A glutamate in a loop of the target, a bacterial PIN domain-containing protein, sat at the meeting point of the starting nanobody's CDR2 and CDR3. Around it lay a hydrophobic stretch of helix and the target's C-terminal tail, which ended in a tryptophan. All the structures and outcomes here were computed, and reflect a model's opinion of the interface rather than anything measured at the bench.

The target: MELMLDNNIVLDHIQRREPFYELSRRACLLGIVGEANTYISVSMLTDLFYLLRKDFGSNGAQAMLENNLSFLKLVSVTPEDAQVALRARWNDFEDCLVARCAEKIGADYIVTRNVKDFAASKVEAVTPEELFARLEQQGFIYEEIDW

The starting nanobody: QVQLQESGGGLVQAGGSLRLSCAASGNIFSINSIGWYRQAPGKERELVASILRRGLIYYADSVKGRFTISRDNAKNTVYLQMNSLKPEDTAVYYCAAAVEPILIDDVGKPSAYDYWGQGTQVTVSS

Co-folded model of the target and the binder:
Amino acid sequence: MELMLDNNIVLDHIQRREPFYELSRRACLLGIVGEANTYISVSMLTDLFYLLRKDFGSNGAQAMLENNLSFLKLVSVTPEDAQVALRARWNDFEDCLVARCAEKIGADYIVTRNVKDFAASKVEAVTPEELFARLEQQGFIYEEIDW
Amino acid sequence: QVQLQESGGGLVQAGGSLRLSCAASGNIFSINSIGWYRQAPGKERELVASILRRGLIYYADSVKGRFTISRDNAKNTVYLQMNSLKPEDTAVYYCAAAVEPILIDDVGKPSAYDYWGQGTQVTVSS
Repeated sequence: MELMLDNNIVLDHIQRREPFYELSRRACLLGIVGEANTYISVSMLTDLFYLLRKDFGSNGAQAMLENNLSFLKLVSVTPEDAQVALRARWNDFEDCLVARCAEKIGADYIVTRNVKDFAASKVEAVTPEELFARLEQQGFIYEEIDW
Repeated sequence: QVQLQESGGGLVQAGGSLRLSCAASGNIFSINSIGWYRQAPGKERELVASILRRGLIYYADSVKGRFTISRDNAKNTVYLQMNSLKPEDTAVYYCAAAVEPILIDDVGKPSAYDYWGQGTQVTVSS
């Protein structure tokens, strides 16, 4: 299962953002434990750094990002990707780049809190709640188990 | 090396219950997933239930709502509680464990599991 993660899903996990933390953490956990492949675009790193620097400083933010790359696979953003996204004329250019990257990796889903922002995406967007509902239909339930 | 030992099989009437146990020993900290397969006479092995590493649990449609997989960490034992048993549940039940994390797409593939128990017979009479 290939999952393109939106910035807010990653930030919810890293910064423990309530009330979203638990479900966004569960989505990230699939990548952390190797049950799914989880992705972000390279362009998302600059946005994540900007937001994390406010709370953790430059060295702290970079250390946190480096640690999270153990499970977050990076997707390159090329000049062609930028040109394709600009021609698409989405209201949010950055979301269009995310959707473009999701197409390039053959993602099963884009995981986001704001599904409407991806309405024009060829790759289906789901909330973390919707993701786990889809998994439940496939026979999977989430239950935190101690190893 | 990991050893798996199943127990708790037997004969039970339709509608009855059994609890299977899978005791793990050896290098148990290397295990990422433990599950239960079954094989009926003349049929291929099928995954019944699996506990993946960090709280994702799989159930086959045929057992969903009737079977519950659980773990006792203190005993390094995985259980399969089987309720509302049907004659169709008659099979040899095998415990299986994986060292590598199992992708959601691969959970039903026997090749994803590195260690297998000897099996325990479950027979459900009508």

Numbering runs sequentially along each chain, without an antibody numbering scheme. The binder's CDR2 lay along the tail like an extra strand, with G55, I57 and Y59 pairing backbone to backbone with the target's E143, I141 and G139. The binder's L52, L56, Y58, I104 and V107 gathered around the target's F140, while L52, R53, L103 and I104 met the glutamate, E35. A script chose the edits, making each mutant from the best design so far, the parent.

The mutant N32→A/L56→F/Y58→G came out far behind the starting design in the prediction. The model could not place it reliably, so there were no new contacts to read. In the parent, L56 had nestled among the target's L30, F140 and Y142, Y58 had covered G139 and F140, and N32 in CDR1 had only grazed W147. Enlarging one side chain near F140 while removing another could have upset the fit, but no single edit could be blamed.

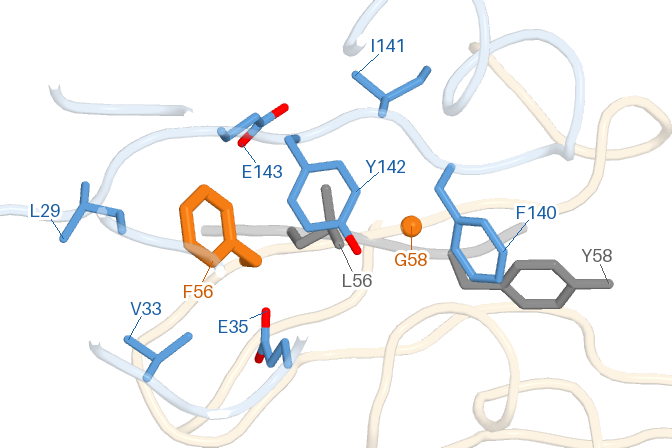
L56→F and Y58→G near the target's E35, F140 and Y142, with old side chains in gray, new ones in orange and target residues in blue. Here and below, any dashes link polar atoms that lie close in one sampled model; the text goes by what most predictions agree on, which may be fewer bonds.

R53→G, in CDR2, came out ahead in the prediction and became the parent. The arginine had bonded to the target's E35 through its backbone, with no salt bridge. Glycine kept that hydrogen bond and added one to W147. The backbones of the binder's R54 and G55 now also reached E35, and R54 paired with the target's I145. A smaller, more flexible residue probably let the turn settle around the glutamate.

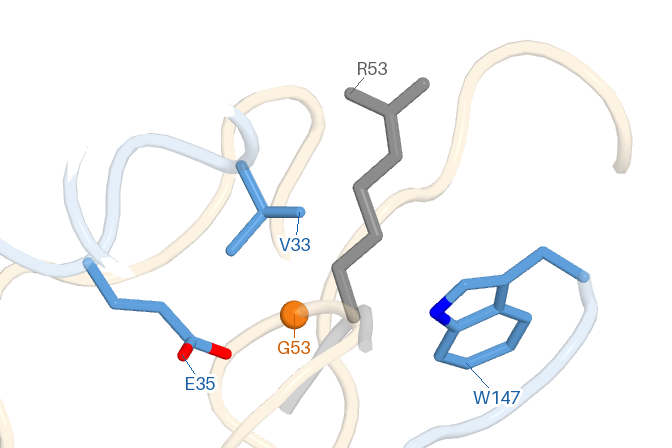
R53→G with the target's V33, E35 and W147.

L56→W left the design far behind its parent in the prediction. The tryptophan kept the target's L30, F140 and Y142 and reached further, to F132, L135 and I141. However, it gave up leucine's contact and backbone bond with E35, and the binder's R54 and G55 lost their bonds to E35 too. The large ring seemed to gain hydrophobic surface at the price of pulling the turn off the glutamate.

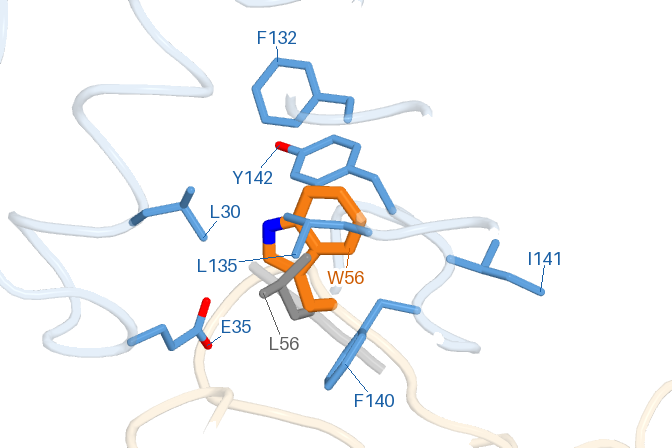
L56→W among the target's L30, E35, F132, L135, F140 and Y142.

With G55→L, the prediction came out ahead, and the edit was carried forward. Glycine had offered only backbone bonds, to the target's E35 and E143. Leucine preserved these and laid its side chain against L29, L30 and V33 on the helix and Y142 and E144 on the tail. Filling this largely hydrophobic gap apparently outweighed the contacts that the binder's L56 lost with E35, and P101 with G34.

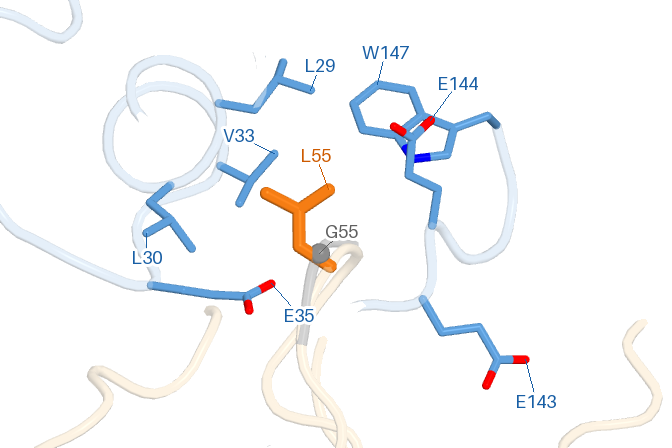
G55→L beside the target's L29, L30, V33, E143 and E144.

I57→R came out level in the prediction, so the parent stayed. Isoleucine had rested on the target's E143 and I145. Arginine kept the backbone pairing with I141 and formed a salt bridge with E143, but let go of I145, while the binder's G53 lost its bond to E35. The new charge pair may simply have offset those losses.

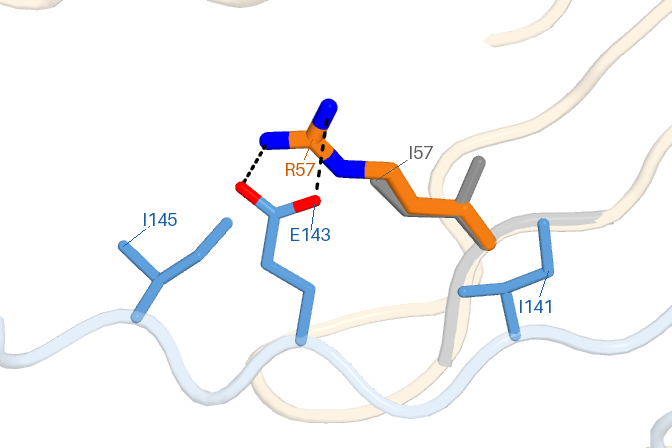
I57→R with the target's I141, E143 and I145.

In CDR3, L103→N made no real difference to the prediction and was not kept. Leucine's contacts with the target's E35 and A36 gave way to a hydrogen bond from asparagine to the backbone of M1. Either a greasy or a polar side chain seemed acceptable here.

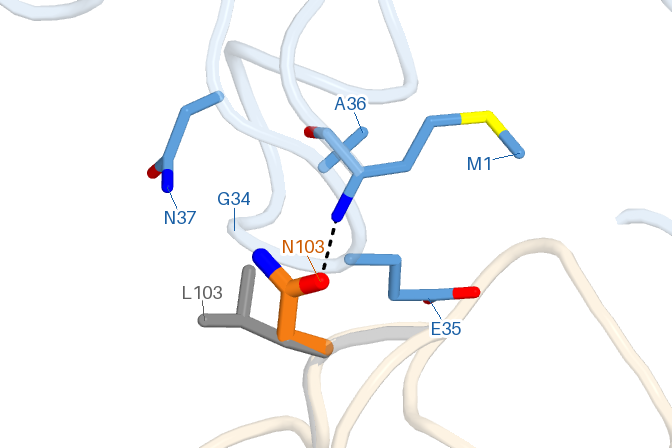
L103→N near the target's M1, E35 and A36.

N32→K came out even with the parent, which again stayed. The asparagine had no lasting contact with the target, and the lysine merely brushed W147, consistent with a position on the fringe of the site.

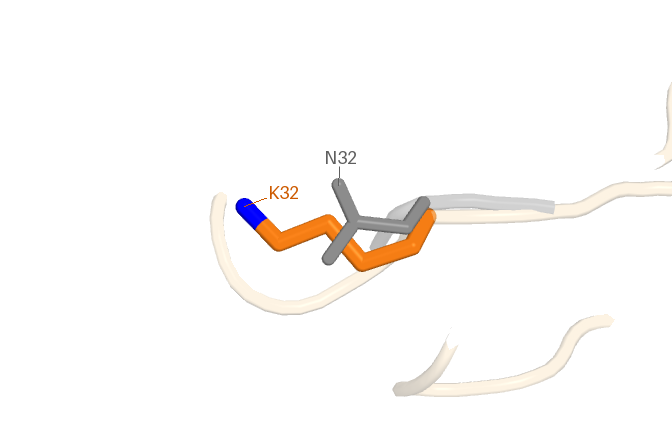
N32→K, with no target residue close enough to be drawn.

The mutant N32→K/L55→V/I102→L came out ahead in the prediction, and all its edits passed into the new parent. Valine at 55 held the target's L29, V33 and Y142 and the same backbone bonds, but released L30 and E144, and the binder's L56 regained its contact with E35. L102 in CDR3 skimmed G34 and E35, just as isoleucine had, and K32 brushed W147. A compact, strand-favoring valine may have suited the gap, but the credit could not be assigned. N32→K had done nothing alone, and the other edits were not tested separately.

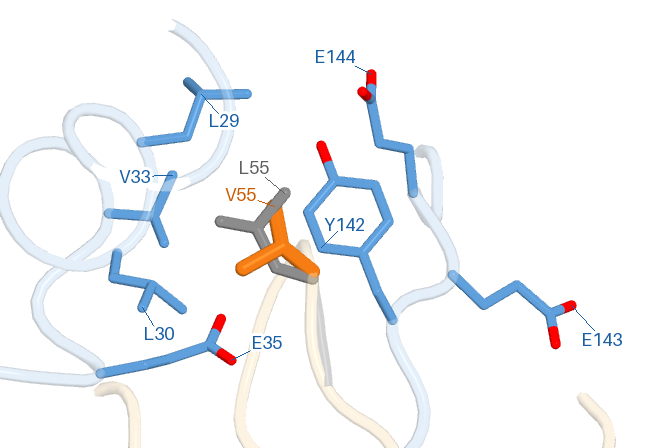
L55→V with the target's L29, L30, V33, E35 and Y142.

L102→Y came out far behind in the prediction. Like leucine, tyrosine made only glancing contact with the target's G34 and E35. Elsewhere, the binder's L56 slipped off E35 and P101 off V33, while I51 picked up W147. The ring may have disturbed the shape of CDR3, but the contacts did not explain so large a drop.

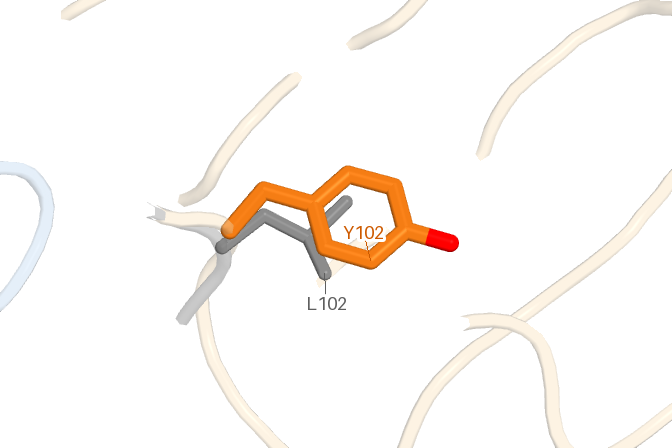
L102→Y, with no target residue near enough to appear.

Combining G53→V/V55→H/D105→H put the mutant far behind in the prediction. Valine at 53 pressed against the target's V33 and E35 and traded glycine's backbone bond to W147 for one to E35. Histidine at 55 stayed in the gap and hydrogen-bonded to E35, yet the binder's R54 and L56 lost their backbone bonds to that glutamate. In CDR3, H105 removed a negative charge from beside the target's E2 and D108, but replaced a hydrogen bond to M1 with simple contact. Crowding of the CDR2 turn was a plausible cause, though the edits could not be separated.

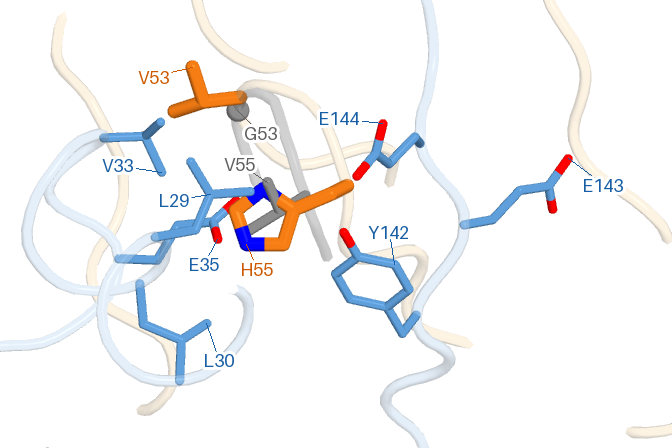
V55→H and G53→V near the target's L29, V33, E35 and Y142.

For Y58→T, the prediction came out far behind the parent. Tyrosine had spread its ring over the target's G139 and F140. Threonine still touched F140 and hydrogen-bonded to the backbone of G139, while the binder's I104 lost L135. A small polar side chain was probably a poor substitute for a broad, flat cover.

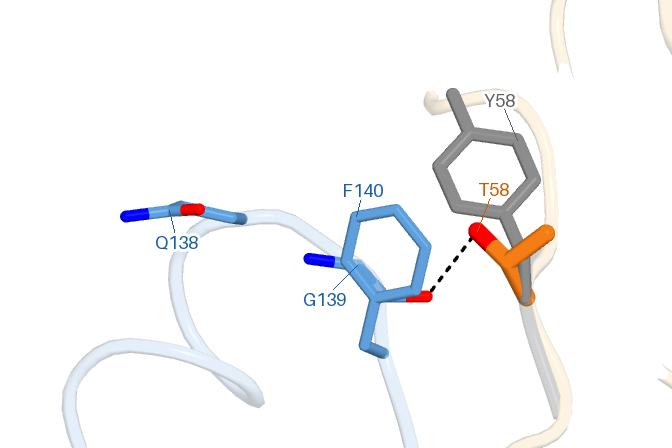
Y58→T against the target's Q138, G139 and F140.

S33→I, in CDR1, came out behind in the prediction. Serine and isoleucine both only grazed the target's W147, and the binder's L56 lost contact with E35. The bulkier, branched residue might have nudged the neighboring CDR2, although the contacts offered little explanation.

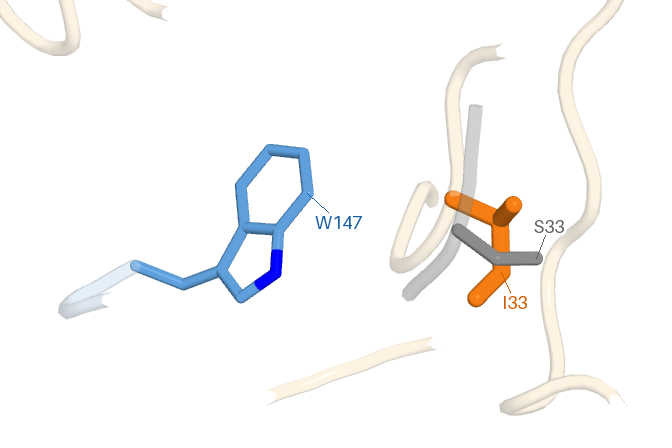
S33→I near the target's W147.

Y58→F drew level with the parent in the prediction and was not adopted. Phenylalanine covered the target's G139 and F140 as tyrosine had. Set beside the threonine mutant, this suggested that the ring mattered and the hydroxyl was dispensable.

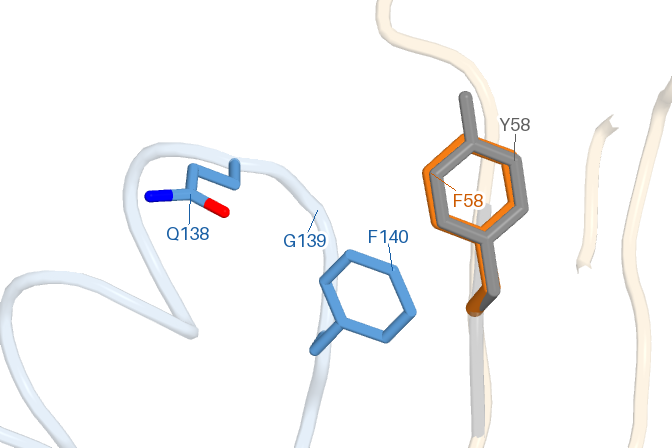
Y58→F against the target's Q138, G139 and F140.

The prediction was essentially unchanged by S33→A, and serine stayed. Alanine made the same faint contact with the target's W147. Since isoleucine had come out behind, small size seemed more important here than hydrogen bonding.

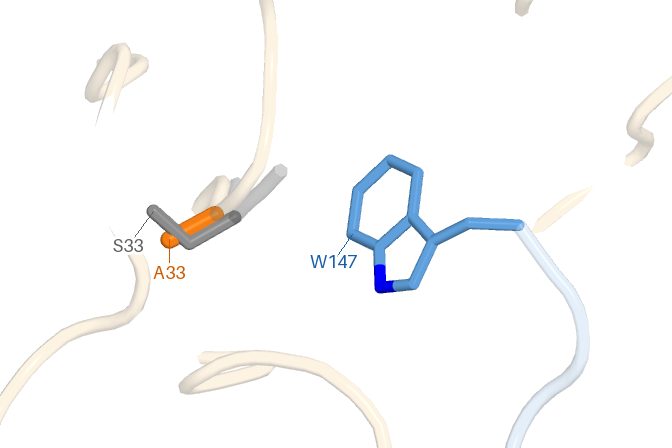
S33→A near the target's W147.

L52→D, in CDR2, came out far behind in the prediction. Leucine had lain against both E35 and F140 of the target, whereas aspartate lost those contacts and placed a negative charge next to the glutamate. The binder's R54 and V55 lost their backbone bonds to E35, and P101 left V33. Repulsion and the missing hydrophobic contact probably both contributed, and new contacts from the binder's I31 and I51 to W147 did not compensate.

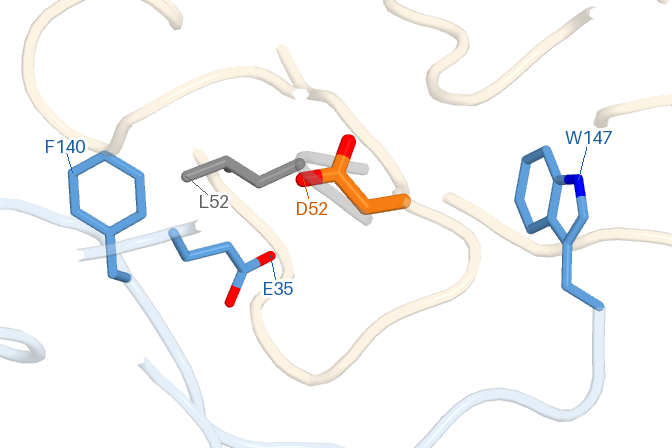
L52→D with the target's E35, F140 and W147.

D105→E finished neither ahead nor behind in the prediction, leaving the parent in place. Glutamate kept the hydrogen bond to the backbone of the target's M1 and cleared D108, but remained close to the like-charged E2. The binder's V55 gained L30 and I104 lost L135, with no evident net effect.

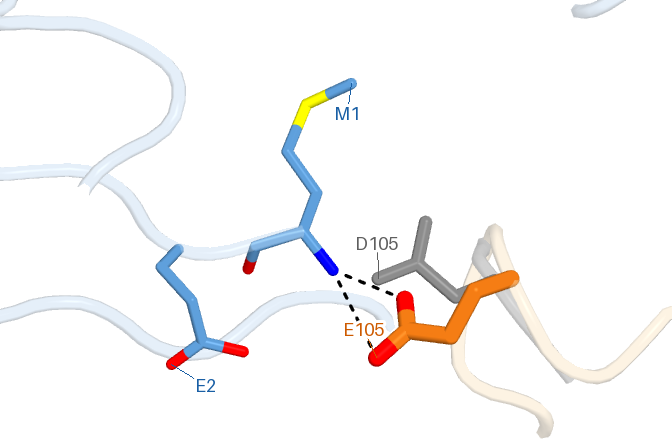
D105→E beside the target's M1 and E2.

Y59→F likewise came out level in the prediction and was set aside. The backbone pairing with the target's G139 and the ring's contact with I141 both survived, and neither required a hydroxyl. The binder's P101 lost V33 without apparent cost.

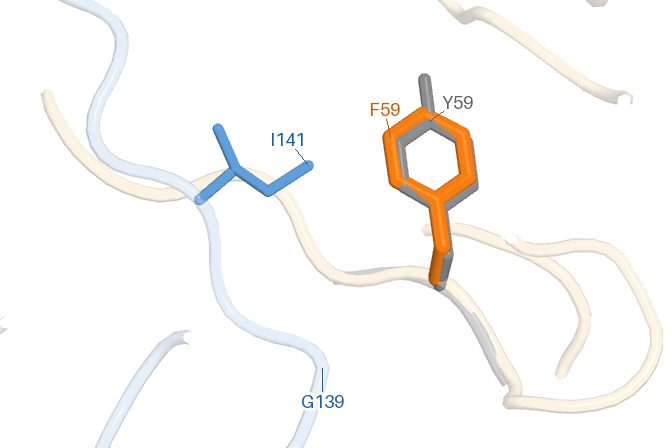
Y59→F with the target's G139 and I141.

The mutant I31→F/P101→K/I104→N came out far behind its parent in the prediction. In CDR1, phenylalanine lost isoleucine's hold on the target's W147, and in CDR3, lysine touched G34 where proline had touched V33. I104 had sat among the target's M1, L135 and F140 and paired with the backbone of E35. Asparagine kept F140 and hydrogen-bonded to the backbone of M1, but lost L135 and the pairing, while the binder's L56 came off F140. Putting a polar group into that hydrophobic cluster was a likely problem, though any of the edits could have contributed.

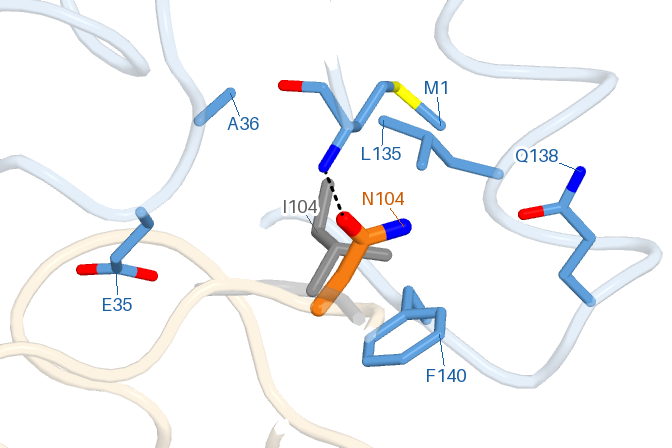
I104→N among the target's M1, E35, L135 and F140.

The best design overall carried N32→K/R53→G/G55→V/I102→L. It came out far ahead of the starting nanobody in the prediction, with a confidently modelled interface.

Its sequence: QVQLQESGGGLVQAGGSLRLSCAASGNIFSIKSIGWYRQAPGKERELVASILGRVLIYYADSVKGRFTISRDNAKNTVYLQMNSLKPEDTAVYYCAAAVEPLLIDDVGKPSAYDYWGQGTQVTVSS

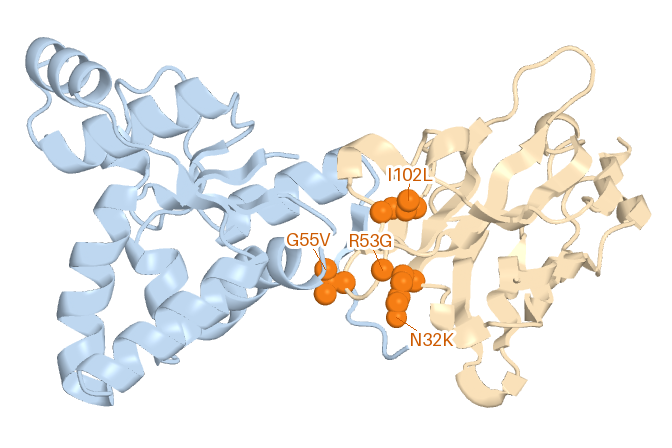
The whole final complex, with the target in pale blue, the binder in pale orange and the side chains that differ from the start as orange spheres.

Against this target, the predictions favored a CDR2 that paired with the tail from G139 to I145 and wrapped its backbone around E35. In the binder, that went with glycine at 53 and a medium aliphatic side chain, valine or leucine, at 55 to meet the target's L29, V33 and Y142. Around the target's F140, they favored leucines at binder positions 52 and 56 and an aromatic ring at 58. I104 belonged to the same cluster, though it was never edited alone. Position 59 accepted either tyrosine or phenylalanine, and 32, 57, 103 and 105 tolerated the single edits tried there.

The predictions disfavored an acid at 52 beside the target's E35, a tryptophan at 56 and a small polar residue at 58. They also disfavored added bulk at 33 and 102, even though those positions hardly met the target. Extra contacts tended not to help when they came at the expense of the CDR2 backbone's hold on the glutamate.